# Substitutions in an antibody Fv modelled against SdhE

The target is FAD assembly factor SdhE from Gammaproteobacteria.

Target sequence: MTAKGKLVTLGKTLWRCRRGARELDALLHPYVKAYYEEFSVAQRVTLNQLLACPDPDLLDWFLNRTQPESPSLAVLVNDISQFNRRER

Starting Fv, numbered sequentially along each chain: VH: QVQLPESGPRLVKPSETLSLTCSVSGESVTTGGVSWTWIRQHPGKGLEWIGNIFYLGLARYSPSLKTRLTISIDTSKNQFYLRLNSATAADTAVYYCARQKLSFGKNIPNYQIIDVWGQGTTVTVSS VL: DIVMTQSPLSLPVTPGEPASISCRSSQSLVLSNGNSYLDWYLQKPGQSPQLLIYLASNRASGVPDRFSGSGSGTYFTLKISRVEAEDVGVYYCMQNYATPYTFGQGTKVEIK

All structures and binding outcomes described here are computed predictions, and none has been measured.

## Trial 1: heavy-chain L56T and F104Y

Heavy-chain Leu56, in CDR-H2, only grazes target Ala42, Gln43 and Ser72, while Phe104, in CDR-H3, has no consistent target contact. With both substituted, the design ranks better than the start and becomes the baseline. Thr56 makes a backbone hydrogen bond to Gln43, Tyr104 remains without a stable contact, and light-chain Thr99 gains packing against target Gln82. The smaller threonine may let CDR-H2 settle closer, but the two effects cannot be separated.

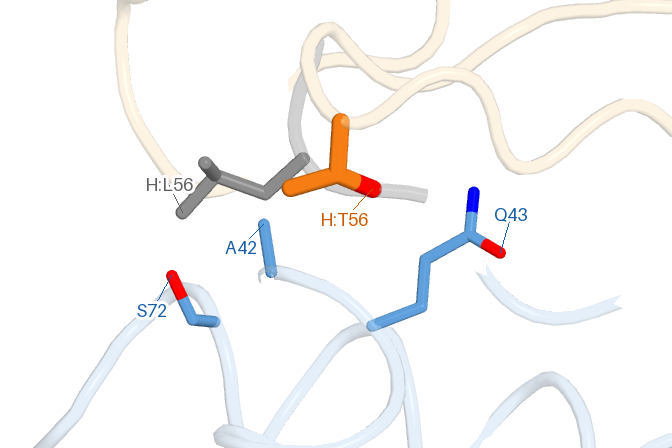
Heavy-chain L56T beside target Ala42, Gln43 and Ser72, with the old side chain gray, the new one orange and target residues blue. These views use one predicted model apiece and draw its polar contacts as dashes; the text goes by what most predictions agree on, which may be fewer bonds.

## Trial 2: light-chain Y97E

Light-chain Tyr97, in CDR-L3, lies against target Arg85 and hydrogen bonds through its backbone to Gln82 and Arg85. Glutamate here ranks worse and is dropped. It keeps the backbone bonds and forms a salt bridge with Arg85, but heavy-chain Asn110 and light-chain Leu31 lose contact with target Asn64. The salt bridge may not repay the cost of drawing a charge out of water.

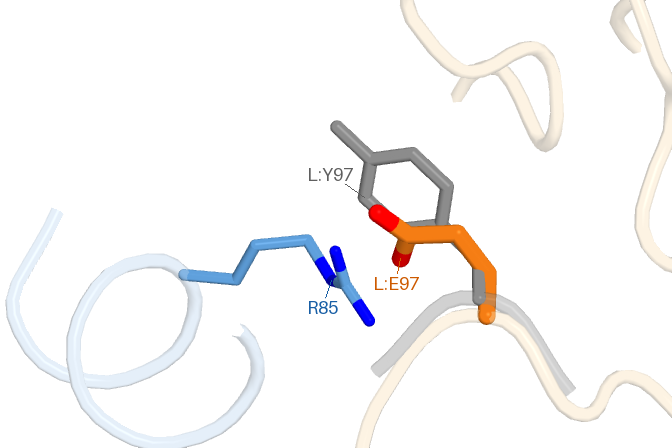
Light-chain Y97E with target Arg85.

## Trial 3: light-chain N33L

In CDR-L1, light-chain Asn33 rests against target Asn64 and hydrogen bonds to its backbone. The leucine variant ranks far worse, so the baseline stands. Leu33 still touches Asn64 but cannot form that bond, and heavy-chain Asn110 and light-chain Leu31 also lose their Asn64 contacts. New heavy-chain contacts with target Gln67, Ser72 and Ala74 do not compensate, suggesting that this position needs a polar side chain.

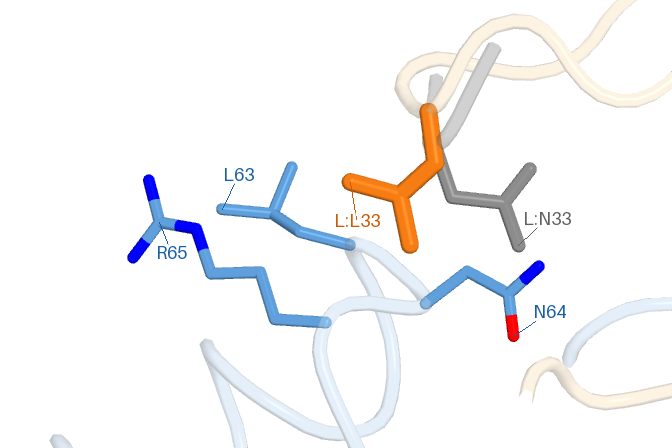
Light-chain N33L near target Leu63, Asn64 and Arg65.

## Trial 4: heavy-chain N110L

Heavy-chain Asn110, in CDR-H3, hydrogen bonds to target Asn64. Changing it to leucine gives a design that ranks better and becomes the baseline. Leu110 packs against target Gln67, and heavy-chain Asn107 gains a backbone hydrogen bond to Thr66, although heavy-chain Phe54 loses contact with Ser72. Nonpolar packing and a better seated CDR-H3 probably outweigh the lost hydrogen bond.

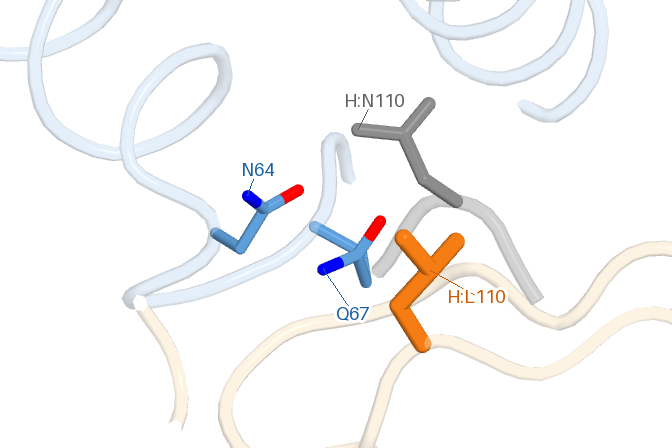
Heavy-chain N110L with target Asn64 and Gln67, the old binder superimposed on the new pose.

## Trial 5: light-chain L31A

Light-chain Leu31, in CDR-L1, lies against both Asn64 and Arg85 of the target. Shortened to alanine, it yields a design that ranks far worse and is discarded. Ala31 only brushes Arg85. Heavy-chain Thr56 loses its bond to target Gln43, while Phe54 regains contact with Ser72. A methyl group is probably too small to fill the space that leucine occupies.

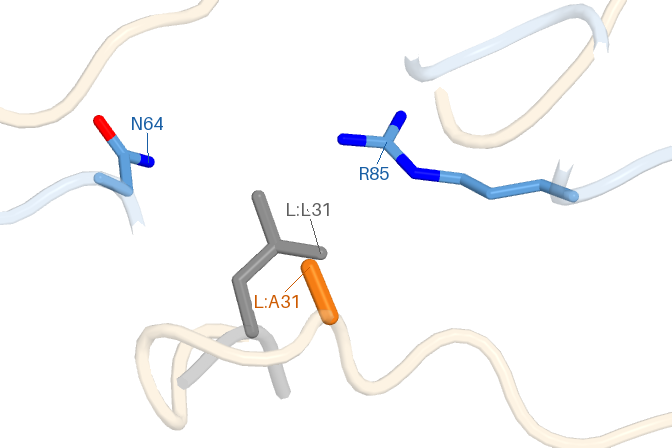
Light-chain L31A with target Asn64 and Arg85.

## Trial 6: heavy-chain G33A

Heavy-chain Gly33, in CDR-H1, makes only glancing contact with target Pro71 and Val75. The alanine variant ranks better and is carried forward. Its methyl group packs against Pro71. In heavy-chain CDR-H2, Phe54 gains contact with target Ser72, Thr56 with Ala42, and Gly57 forms a backbone hydrogen bond to Gln43. Alanine likely fills a small nonpolar gap and may also restrain the loop.

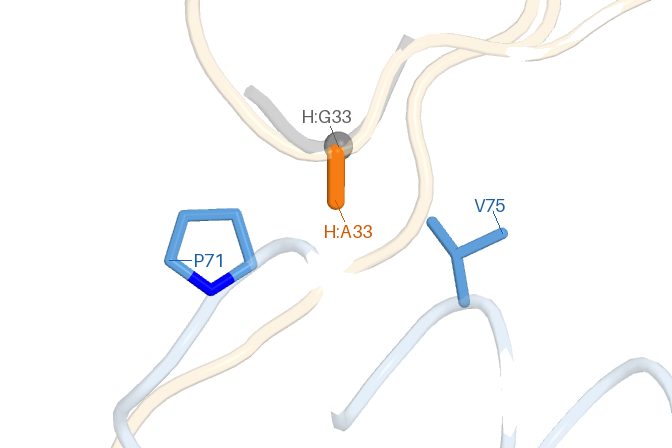
Heavy-chain G33A beside target Pro71 and Val75.

## Trial 7: heavy-chain L58P and G105N

Heavy-chain Leu58, in CDR-H2, contacts target Phe39 and Asp79, and Gly105, in CDR-H3, shares a backbone-to-backbone hydrogen bond with target Pro68. The double substitution ranks far worse and is not kept. Pro58 touches Phe39 and Gln43 but not Asp79, while Asn105 loses the Pro68 bond and only skims Gln67. Proline restricts the backbone and asparagine adds bulk where glycine had none, so either could distort its loop.

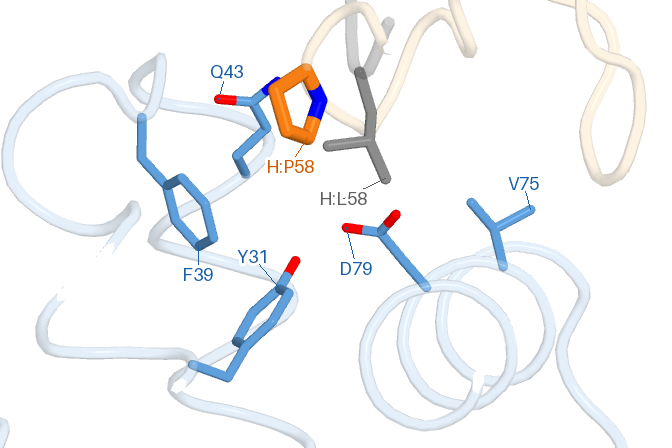
Heavy-chain L58P among target Tyr31, Phe39, Gln43, Val75 and Asp79.

## Trial 8: heavy-chain F54T and L102Y

Heavy-chain Phe54, in CDR-H2, covers target Ser72 and Val75, while Leu102, in CDR-H3, meets Ala74, Val75 and Asn78 on the same helix. Together the substitutions rank far worse, leaving the baseline in place. Thr54 retains only Val75. Tyr102 loses Ala74, keeps the other two contacts and adds a hydrogen bond to Asn78. Heavy-chain Gly105 loses its bond to target Pro68, and light-chain Ser32 its bond to Asn64. A poorer fit over the helix is plausible, though neither substitution is isolated.

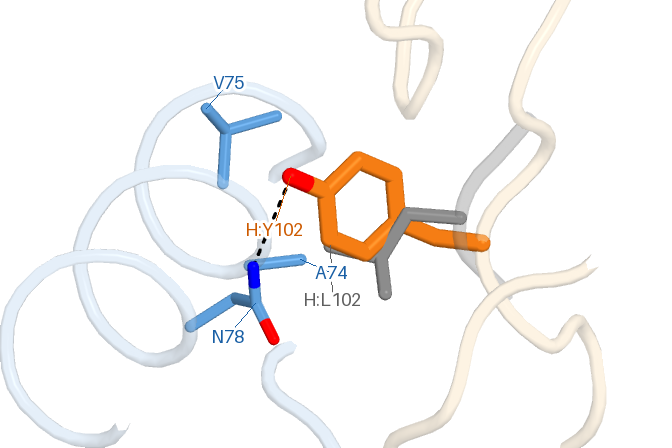
Heavy-chain L102Y with target Ala74, Val75 and Asn78.

## Trial 9: light-chain S32D

Light-chain Ser32, in CDR-L1, hydrogen bonds to target Asn64 and the backbone of Leu63. With aspartate the design ranks about the same, and serine is retained. Asp32 touches Leu63 but makes neither bond. These bonds may be worth little, perhaps because water can replace them.

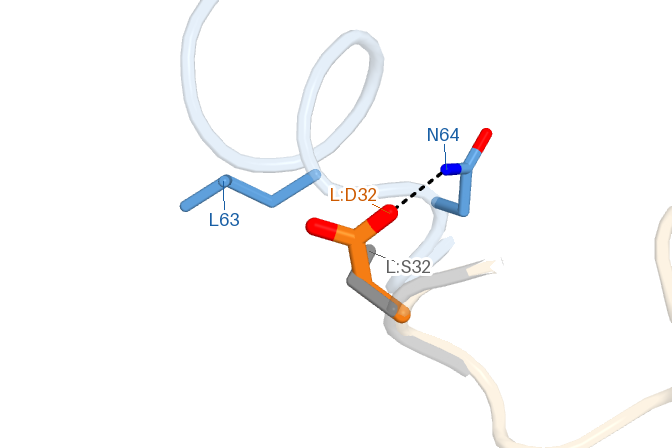
Light-chain S32D beside target Leu63 and Asn64.

## Trial 10: heavy-chain K106F

Heavy-chain Lys106, in CDR-H3, rests against target Glu69. Phenylalanine ranks about level with the baseline and is not adopted. The ring only grazes target Thr66, Gln67 and Glu69, and light-chain Leu31 loses contact with Asn64. The lysine's charge appears to contribute little.

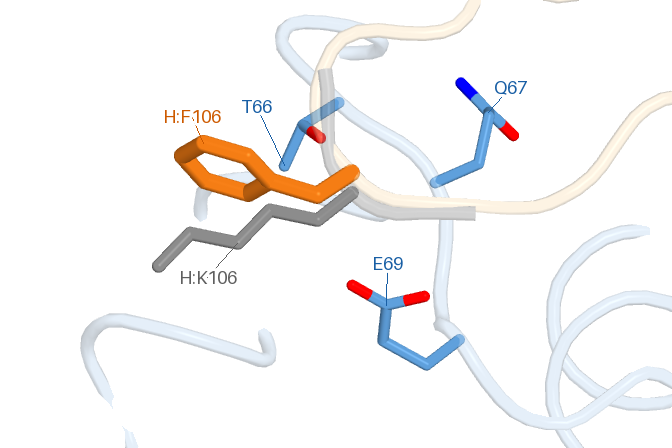
Heavy-chain K106F near target Thr66, Gln67 and Glu69.

## Trial 11: heavy-chain K106R

The same heavy-chain Lys106, lying against target Glu69, now becomes arginine. The ranking is essentially unchanged, and lysine stays. Arg106 forms a salt bridge with Glu69. Since lysine, phenylalanine and arginine fare alike, the site is probably exposed to water, where ion pairs tend to add little.

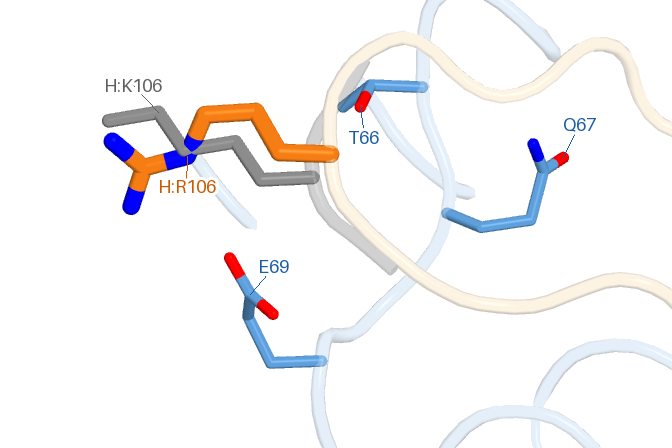
Heavy-chain K106R near target Thr66, Gln67 and Glu69.

## Trial 12: heavy-chain A33V and light-chain Y101H

Heavy-chain Ala33 sits against target Pro71, and light-chain Tyr101, in CDR-L3, against target Gln82. This pair of substitutions ranks far worse and is dropped. Val33 still touches Pro71, and His101 hydrogen bonds to Gln82. Other hydrogen bonds appear, but heavy-chain Thr56 loses target Ala42 and Gln43, and Gly105 loses Pro68. Valine may crowd a small gap, or histidine may pack less well than tyrosine; the trial cannot distinguish these.

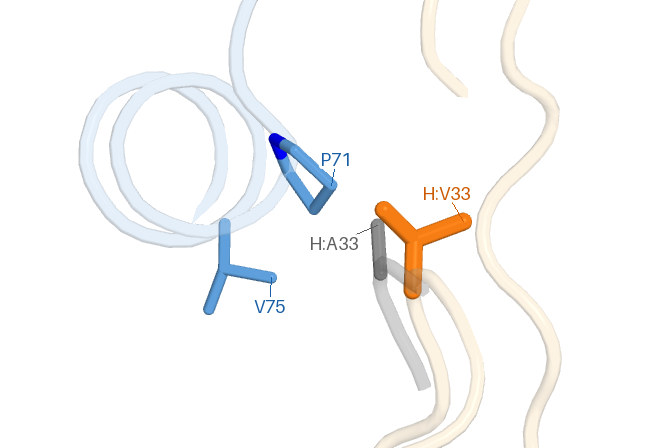
Heavy-chain A33V beside target Pro71 and Val75.

## Trial 13: light-chain Y101G

Light-chain Tyr101, which packs against target Gln82, is now replaced on its own. The glycine variant ranks worse and is set aside. Gly101 has no consistent target contact. The backbone bond to Gln82 shifts from light-chain Tyr97 to Asn96, and heavy-chain Gly105 loses its bond to target Pro68. The ring likely both covers Gln82 and supports CDR-L3.

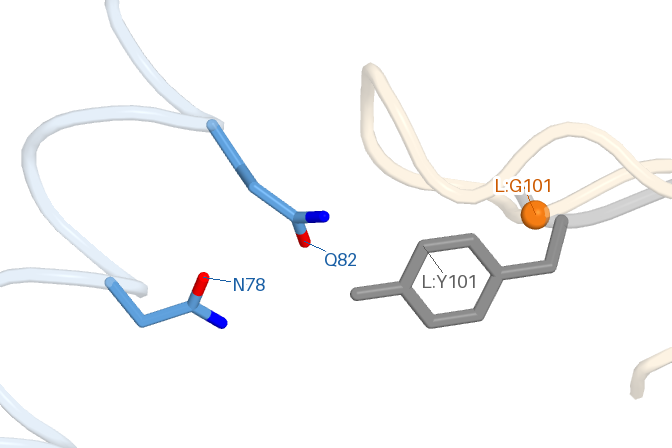
Light-chain Y101G with target Asn78 and Gln82.

## Trial 14: heavy-chain T56I

Heavy-chain Thr56 touches target Ala42 and makes a backbone hydrogen bond to Gln43. Isoleucine ranks about the same, so threonine remains. Ile56 preserves both interactions and adds packing against Gln43. The hydroxyl thus seems dispensable, and the branched shape common to both residues may suffice.

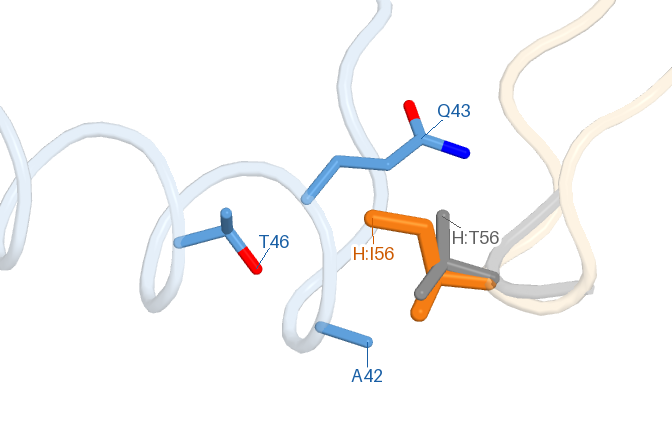
Heavy-chain T56I with target Ala42, Gln43 and Thr46.

## Trial 15: heavy-chain Y104G

In the current baseline, heavy-chain Tyr104 lies against target Pro71. Removing its side chain gives a design that ranks worse and is not kept. Gly104 only brushes target Gln67, and heavy-chain Gly105 loses its bond to Pro68, although Ser103 gains one to Gln67. Aromatic rings stack well on proline, and losing this ring probably lets CDR-H3 shift.

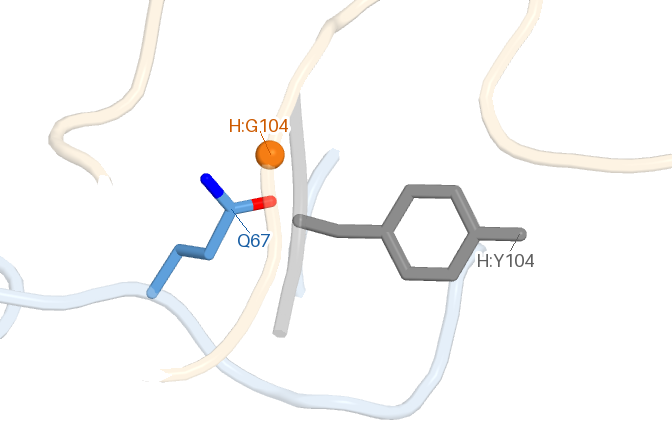
Heavy-chain Y104G with target Gln67, the old binder superimposed on the new pose.

## Trial 16: light-chain A98Y

Light-chain Ala98, in CDR-L3, is in marginal contact with target Gln82 and Arg85. Tyrosine leaves the ranking about where it was, and alanine is retained. Tyr98 packs against Gln82, Arg85 and Arg86, but heavy-chain Thr56 and Gly57 lose their bonds to target Gln43, and Leu58 loses Phe39. Gains on one side of the interface may be offset on the other.

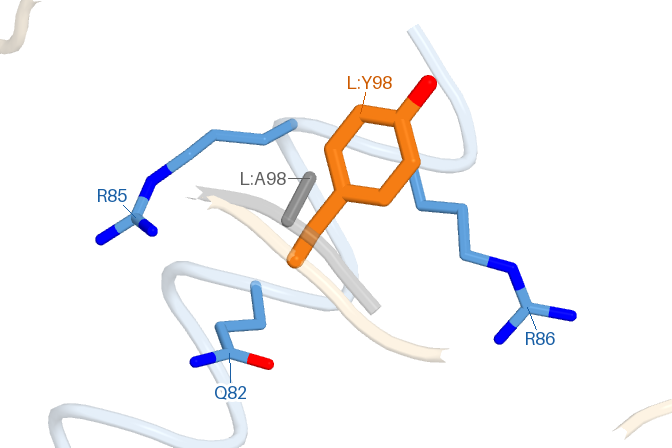
Light-chain A98Y with target Gln82, Arg85 and Arg86.

## Trial 17: heavy-chain Y104I

Heavy-chain Tyr104, in contact with target Pro71, is changed to isoleucine. This design ranks worse, and the baseline holds. Ile104 makes no lasting target contact. Heavy-chain Gly105 again loses its bond to target Pro68 and, along with Ser103, bonds to Gln67. Taken with the glycine result, this suggests that the position needs the reach or flat face of a ring, which hydrophobic character alone does not supply.

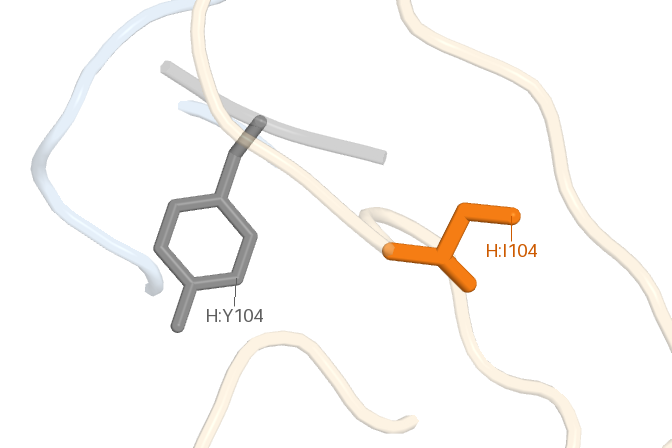
Heavy-chain Y104I, with the old binder superimposed on the new pose and no target residue near enough to draw.

## Trial 18: light-chain Y97S

Light-chain Tyr97 packs against target Arg85 and makes backbone hydrogen bonds to Gln82 and Arg85. Serine ranks on a par with the baseline and is not adopted. Ser97 keeps both bonds, while the packing against Arg85 disappears, as does the contact of light-chain Leu31 with target Asn64. The ring therefore seems dispensable, which points to charge as the likelier problem with Y97E.

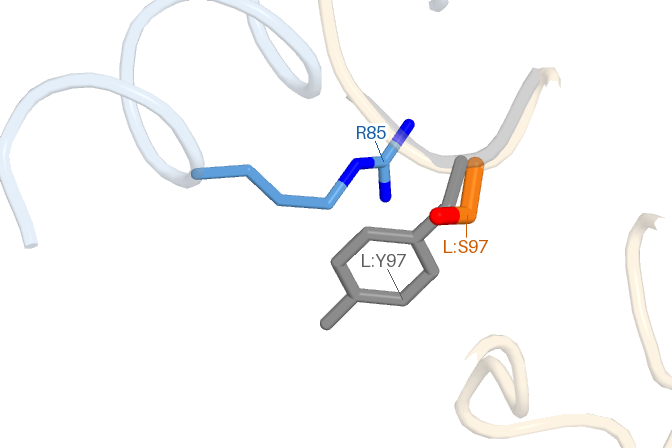
Light-chain Y97S with target Arg85.

## The final design

The best design is the baseline from trial 6, carrying heavy-chain G33A, L56T, F104Y and N110L with an unchanged light chain. It ranks far better than the start, and its interface is predicted with confidence.

Final sequence: VH: QVQLPESGPRLVKPSETLSLTCSVSGESVTTGAVSWTWIRQHPGKGLEWIGNIFYTGLARYSPSLKTRLTISIDTSKNQFYLRLNSATAADTAVYYCARQKLSYGKNIPLYQIIDVWGQGTTVTVSS VL: DIVMTQSPLSLPVTPGEPASISCRSSQSLVLSNGNSYLDWYLQKPGQSPQLLIYLASNRASGVPDRFSGSGSGTYFTLKISRVEAEDVGVYYCMQNYATPYTFGQGTKVEIK

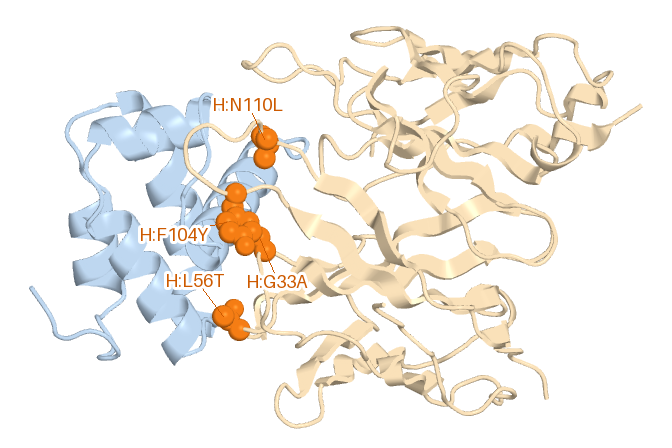
The final complex, with the target pale blue, the binder pale orange and side chains that differ from the start shown as orange spheres.

## What the predictions favor against SdhE

Around target Pro71, the predictions favor alanine at heavy-chain 33 and tyrosine, rather than glycine or isoleucine, at heavy-chain 104. Heavy-chain Phe54 and Leu102 cover the helix from target Ser72 to Asn78, and Leu58 meets Phe39. These appear worth preserving, although they are changed only in paired substitutions. Threonine or isoleucine suits heavy-chain 56, whose backbone bonds to target Gln43. Heavy-chain Arg60 contacts target Tyr35 and pairs with Asp79, but is untested.

Along the target loop from Asn64 to Pro68, the predictions favor leucine at heavy-chain 110, the bulk of leucine at light-chain 31 and a polar asparagine at light-chain 33. The backbone bond from heavy-chain Gly105 to target Pro68 is lost in several designs that rank worse. At target Gln82 and Arg85, the preference is for tyrosine at light-chain 101 and a neutral residue at light-chain 97, where the backbone makes the hydrogen bonds.

Light-chain 32 and 98 and heavy-chain 106 tolerate the substitutions tried without benefit. The predictions argue against stripping the side chains from light-chain 31 and 101 or heavy-chain 104, placing leucine at light-chain 33, or putting a negative charge at light-chain 97. Neither added salt bridge improves predicted binding, whereas both single substitutions that rank better add modest nonpolar packing.